Minibinder replacements against a takeout-like protein from Tenebrionidae

The starting design is a 67-residue minibinder that lies along a takeout-like protein from Tenebrionidae, the darkling beetles.

Target sequence: MKRFILFLCFAFCENAKLPPNFQKCNRNQADLKECVLKAAQNGISQLTRAYDKINIPNLEPFEVPEVIVGQGSGTVAVDQNFKNCKFSGFYKMKLEQFEFDFDKKILHILGTFPDITKKCDYELDGKVLLLPIKGTGKSTVVLENLVADVVFPFEEY

Starting binder: MRLFLKKEVEVRFSKVKVEVDDDEDDEIIKLLQKGSQNKQMKQVVKKLAEKIVEKILKMIGIEVEFQ

Computed backbone of the complex, before any changes:
């Protein structure tokens, strides 16, 4: 008896549980651009602010286990490996654009960040001119006024 | 919807401050300066963008698959 009642309740409750403002945007509406940007900004606010701190996505700190910056050509030929990177400040993201272009089939995202603090273990190995460079240690880097401009080409199903 | 995050990530920033351990090795600091950070942040922003976009698109009723 309880299982059948819960099943019927799930059917009705799932439809009632959907966040209505995220489902108000239709591809054909005249103000689609503004609708999607507002919905995306609201979604980011829910992700980067705690209505429930346990459910905040992993943005503070944003953890990246490894970042490898390979050698260029020329006078600087140094492999750089950064491990256990922790980024503070991505949660402060302001979303400037979140726009679908269905003619070009791109999603364009422009985000800004007042400051990002990166803490990593680094490993360097290579040469600057003919001088061998090897080193390991811990680094802290502060990046101010970071702008991220991202374009996703997409296909529709 | 299928999304491709490839070749279209640009990152810029206005100021970089670098500190290493207690050491002030100029060559290490130079290697950790702005050019290296630009390449590094492009990789990081790609990872960040995939996580955020998937969640937001699902919230607005769009199914996504990354390639």

The binder's first three strands pair, backbone to backbone, with the target stretch from K138 to E155. Its long helix runs alongside and rests on a largely hydrophobic target surface that includes F62, F82, F87, F90, F98 and F100. All structures here are models, so every effect on binding is computed and none is measured. Each step makes replacements in the binder and is compared with the parent, the best design up to that point.

Step 1 is Q43R+L48Y, both in the helix. Q43 hydrogen-bonds to the backbone of target I68, and L48 lies against target F62 and F90. Predicted affinity is essentially unchanged, and the parent stays. R43 keeps the same bond, while Y48 keeps both aromatic neighbors, reaches target L59 and bonds to the F90 backbone. Small losses elsewhere may offset these additions.

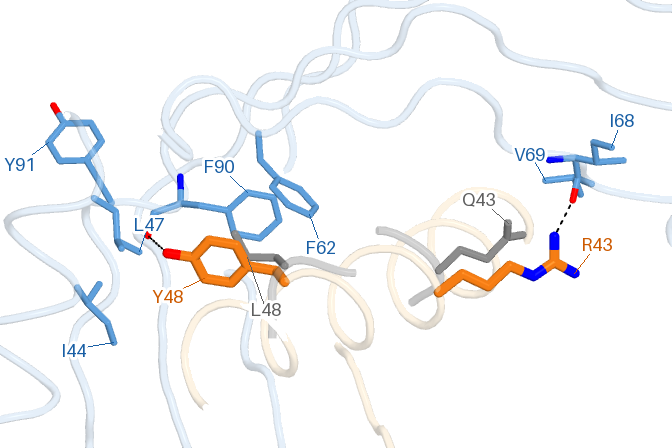
L48Y and Q43R near target F62, I68 and F90, with old side chains in gray, new ones in orange and target residues in blue. Dashes in these pictures mark polar contacts in a single prediction; the text follows the consensus of the predictions, so the two can differ.

Step 2 tries E10Q+F66I. E10, in the second strand, pairs through its backbone with target D149, and F66, in the tail, only grazes target F152. The design ranks worse. Q10 preserves the pairing and I66 has no lasting contact with the target, so the local contacts do little to explain the drop.

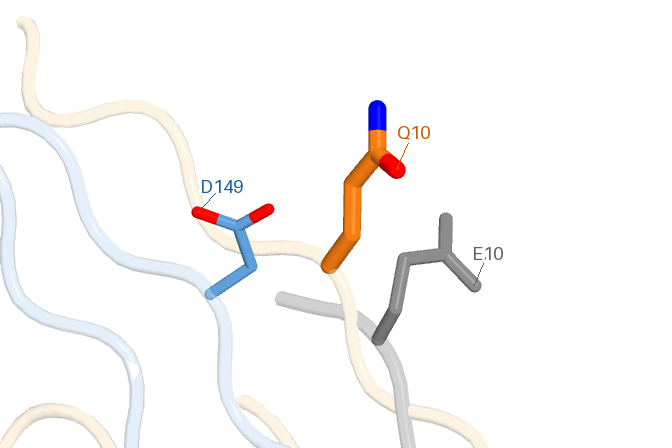
E10Q beside target D149.

Step 3, K15M+V16L, alters the third strand, where K15 pairs with target E144 and V16 touches target L143. The predicted effect is neutral, and the pair is not kept. The binder settles differently: L16 takes over the E144 pairing, and M15 faces target L143 and L146. The strand appears to slip by one residue into a comparable arrangement.

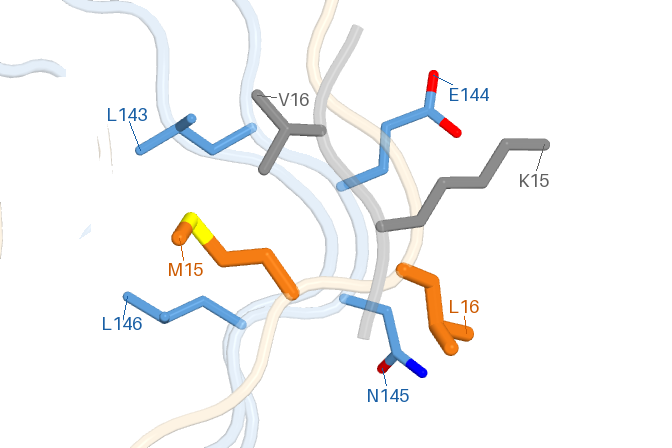
K15M and V16L along target L143 to L146, with the old binder superimposed on the new pose.

Step 4 combines M1L+M59Q. M1 rests on target F100 and F154, while M59, late in the helix, meets target F22, G43 and L47. The design ranks level with the parent, which is retained. L1 covers the same rings and adds target E156, whereas Q59 merely brushes G43. The hydrophobic contacts of M59 may contribute little, unless L1 compensates for their loss.

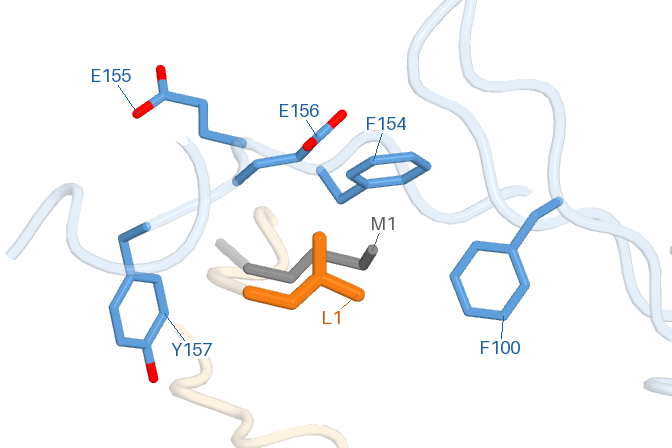
M1L with target F100, F154 and E156.

In step 5, K15H+E50L, the outgoing lysine pairs with target E144 and the helix glutamate skims target F152. The modelled interface deteriorates. H15 holds the pairing and L50 sits more firmly on F152, but the binder moves, and its S36 and Q37 lose hydrogen bonds to target Q80 and K118. That rearrangement may cost more than the leucine gains.

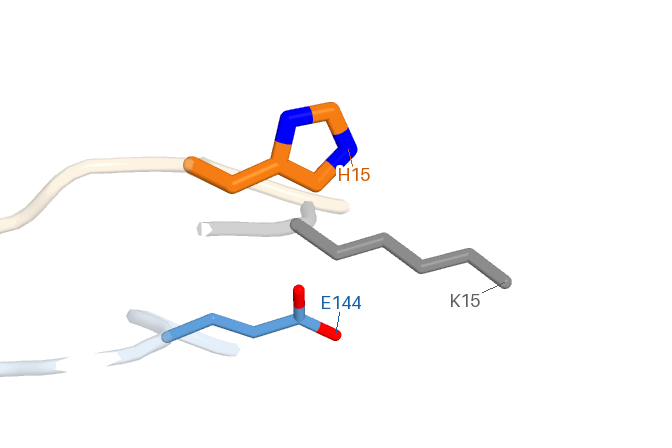
K15H beside target E144.

Step 6 makes E19W+V53L. E19 pairs with target T140 in the third strand, and the helix residue V53 contacts target F152. Predicted affinity is lower. W19 spreads over target T140 and V142, while L53 leaves F152 for target M93 and V150. The binder again moves and loses its bonds from S36 and Q37, suggesting that the added bulk at one or both sites is hard to accommodate.

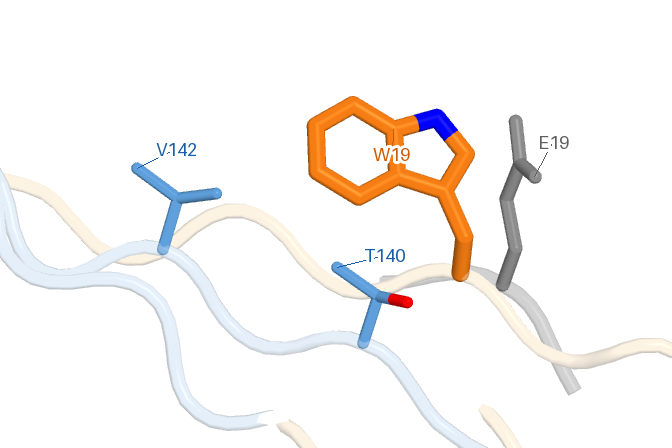
E19W with target T140 and V142.

Step 7 is R12N alone. This second-strand arginine pairs with target V147 and lays its side chain against it. The ranking holds steady, and the parent is unchanged. N12 keeps only the backbone pairing, which is probably what matters at this position.

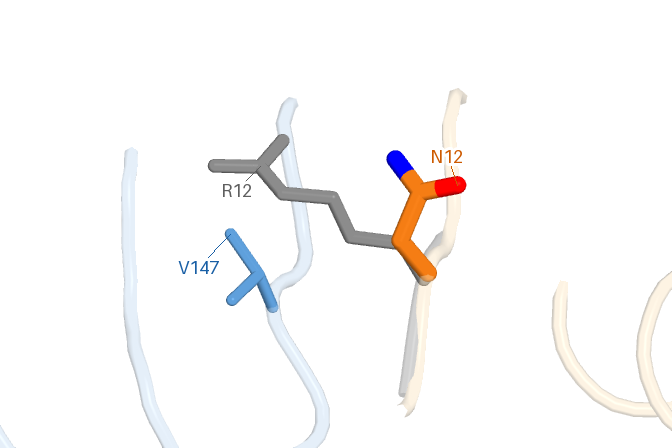
R12N beside target V147.

Step 8, L57M, replaces a helix leucine that touches target F98 and F100. There is no appreciable predicted effect, and the leucine stays. M57 touches the same rings, as might be expected of a flexible hydrophobic side chain of similar size.

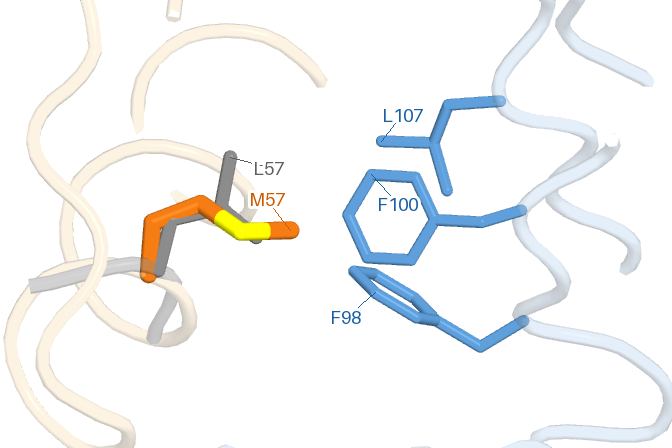
L57M among target F98, F100 and L107.

Step 9 is V16A, at the third-strand valine that contacts target L143. The modelled interface improves, and this design becomes the parent. A16 makes only faint contact with target V141, V142 and L143, and nothing new forms elsewhere, so the contacts do not account for the gain. A smaller side chain might let the strand settle more easily, which would also fit the slippage seen when leucine was tried here alongside K15M.

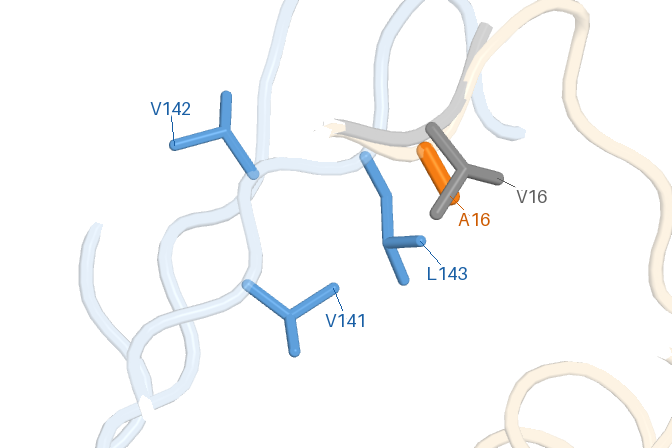
V16A facing target V141, V142 and L143.

Step 10 brings E10D+V44F. E10 pairs with target D149, and V44 sits mid-helix among target F62, V64, F87 and F90. The predicted effect is strongly negative. D10 maintains the pairing, but F44 gives up F62, V64 and F90, touching target V67 and F87 instead. Other helix contacts also disappear. The likeliest cause is a ring too large for the space valine fills, although the two replacements are not separated.

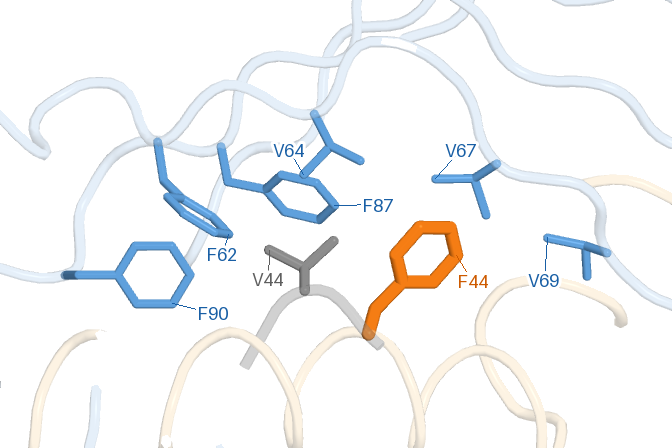
V44F among target F62, V64, V67, F87 and F90.

Step 11, Q33I+L57F, changes two distant parts of the helix. Q33 has no consistent partner on the target, and L57 touches target F98 and F100. This design ranks better and becomes the parent, carrying both replacements along with V16A. I33 now lies against target F82 and Y122, and F57 contacts target F100 and L107. Isoleucine plausibly covers an aromatic patch that glutamine left unused, and phenylalanine may fill its site more fully than leucine or methionine. Either or both could supply the gain.

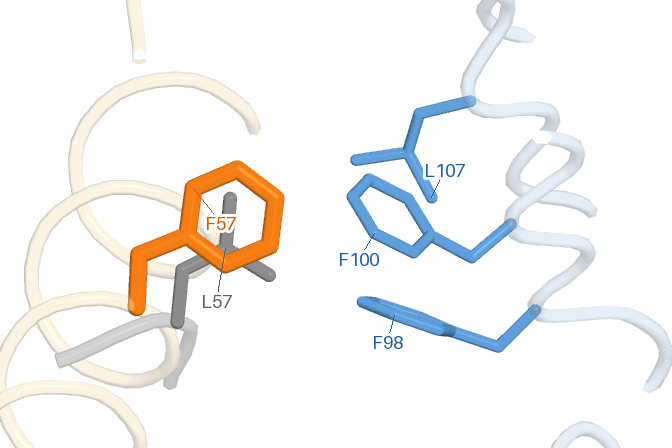
L57F among target F98, F100 and L107.

Step 12 tries K6F+K39F. K6, in the loop after the first strand, touches target P153, and the helix residue K39 touches target V69. Predicted affinity falls. F39 stays on V69, but F6 turns to target L107, F152 and F154 as the binder repositions. Binder M1 loses target F100 and F154, and binder R2 loses its pairing with target E155. The new ring at position 6 seems to displace an existing arrangement rather than add to it.

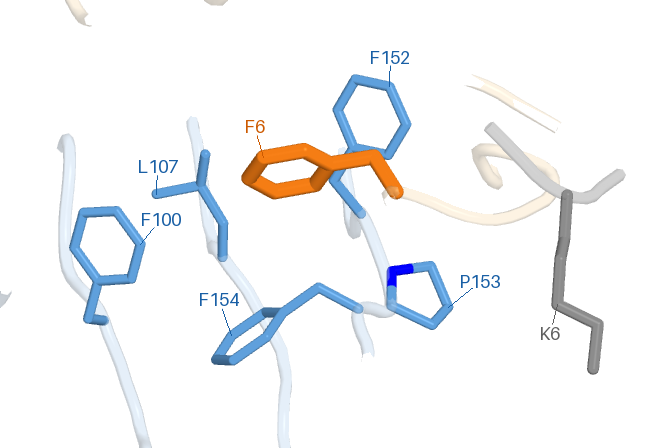
K6F near target L107, F152, P153 and F154, with the old binder superimposed on the new pose.

Step 13 is K17T+I60M. K17 pairs with target V142 in the third strand, and I60, at the helix end, contacts target F22. The design ranks no differently and is set aside. T17 preserves the pairing, while M60 leaves F22 and only skims target C9 and C13. As with position 59, this end of the helix looks tolerant.

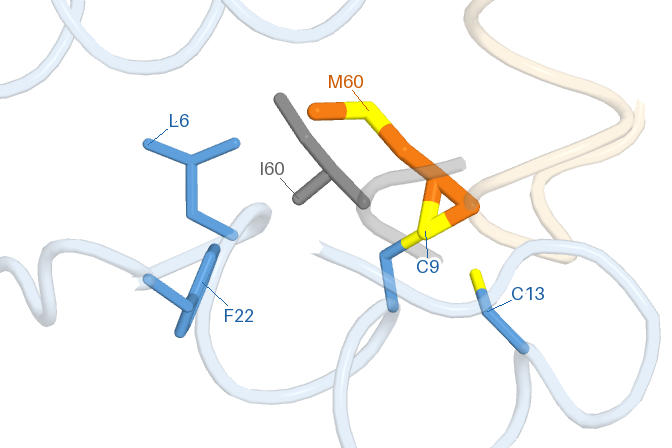
I60M near target C9, C13 and F22.

Step 14 makes L32I+Q37E in the helix. L32 contacts target V78, L124 and V128 and has a backbone hydrogen bond to target Q80, while Q37 touches target V141. Predicted affinity stays where it was, as does the parent. I32 finds a similar set of neighbors but lacks the hydrogen bond, and E37 forms a salt bridge with target K118. The charge pair may only repay the cost of removing water from it, or offset the lost bond.

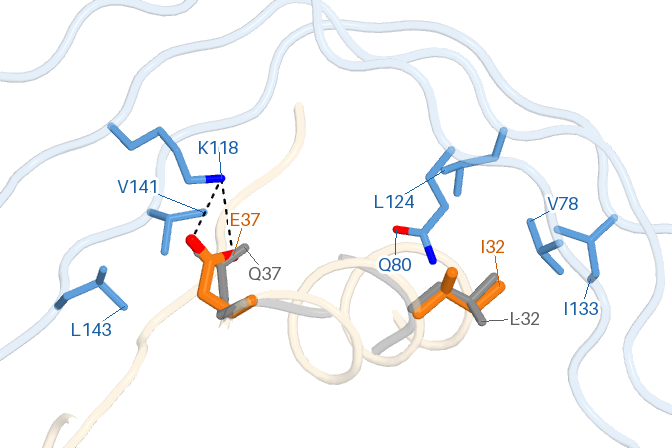
L32I and Q37E with target V78, Q80, K118, L124 and V141.

Step 15, I56K, replaces a helix isoleucine that rests on target A40. The modelled interface deteriorates. K56 reaches target L47 and F98 and hydrogen-bonds to the L47 backbone, while binder M59 loses target F22. One hydrogen bond is probably poor compensation for placing a charge in such hydrophobic surroundings.

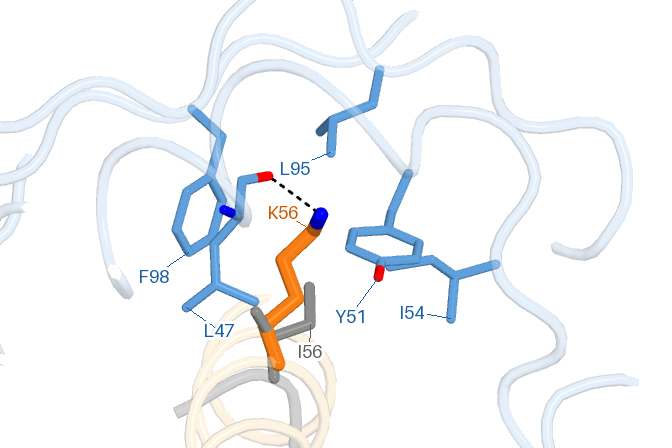
I56K near target L47, Y51 and F98, with the old binder superimposed on the new pose.

Step 16 is E10I, at the strand position paired with target D149. The predicted effect is negligible, so the parent keeps its glutamate. I10 pairs in the same way. Since this side chain can lose its charge without penalty, suspicion for the drops in steps 2 and 10 falls more on F66I and V44F, though neither is tested alone.

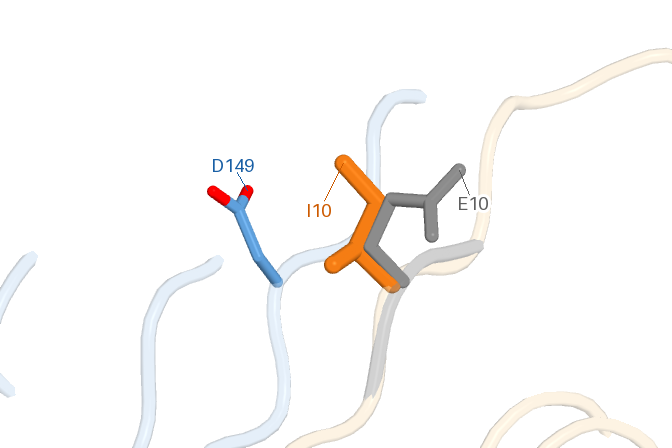
E10I beside target D149.

Step 17 combines V18H+F66E. V18, in the third strand, lies against target V141, and F66 makes no regular contact with the target in this parent. The design ranks worse. H18 still touches V141 and E66 remains unengaged, but binder V20 loses target Y122 and S139, and binder D21 loses its pairing with target K138. The larger, more polar histidine may pry up the strand's end. Both designs that replace F66 fare worse, however, so an indirect role for that ring is also possible.

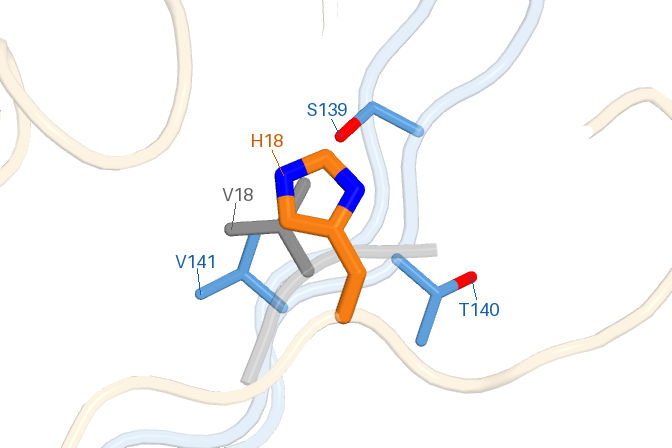
V18H with target S139, T140 and V141.

Step 18 is F13P+L48F. F13, between the second and third strands, contacts target L143 and L146, and the helix residue L48 meets target L59, F62, F90 and F113. Predicted affinity is lower. P13 has no lasting target contact, neighboring binder S14 loses its backbone pairing with target E144, and F48 keeps all its neighbors except L59. Proline is the likelier cause, since it removes a hydrophobic ring and constrains the backbone, and an aromatic residue at 48 was tolerated in step 1.

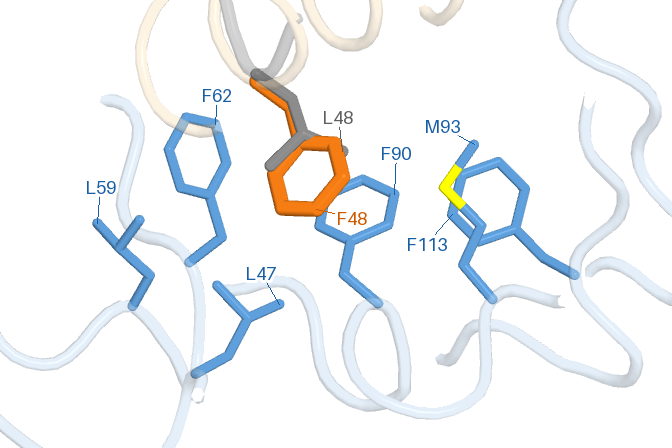
L48F among target L59, F62, F90 and F113.

The best design overall is the one from step 11, carrying V16A+Q33I+L57F. It ranks far better than the start, and its interface is predicted with confidence.

Final binder: MRLFLKKEVEVRFSKAKVEVDDDEDDEIIKLLIKGSQNKQMKQVVKKLAEKIVEKIFKMIGIEVEFQ

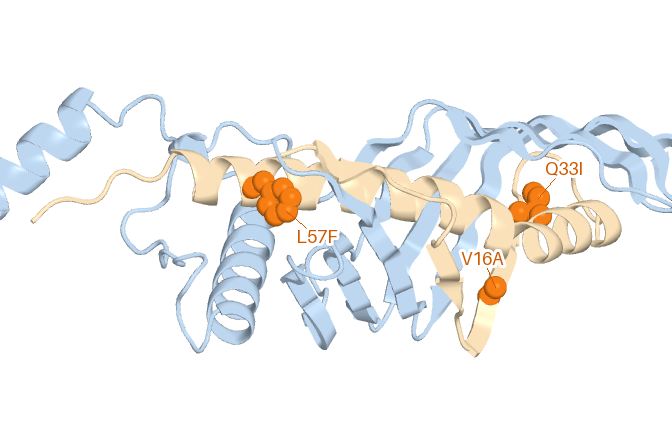
The whole final complex, with the target in pale blue, the binder in pale orange and side chains that differ from the start as orange spheres.

Against this target, the predictions favor continuous backbone pairing along target K138 to E155, backed by a closely fitting hydrophobic helix face. Binder positions 10, 12 and 17 appear to work mainly through their backbones and accept other side chains. The strand positions facing target V141, L143 and L146 look more selective: alanine is favored at 16, and the best design retains valine at 18 and phenylalanine at 13.

On the helix, the models favor a compact valine at binder position 44 and leucine at 48 against the target's F62 and F90 cluster, with a nonpolar residue at 56. Isoleucine at 33, over target F82 and Y122, and phenylalanine at 57, against target F100 and L107, are favored as a pair. Binder S36, Q40 and Q43 supply hydrogen bonds to target Q80, K118 and I68, while a design adding a salt bridge to K118 brings no predicted gain.

The predictions argue against a charge at binder position 56. On the less certain evidence of paired replacements, they also disfavor a large ring at 44, proline at 13, histidine at 18, removal of F66, and bulky additions at 6, 19 or 53 that accompany a shift of the binder. Extra hydrophobic contact seems to help only when the existing strand pairing and helix fit survive it.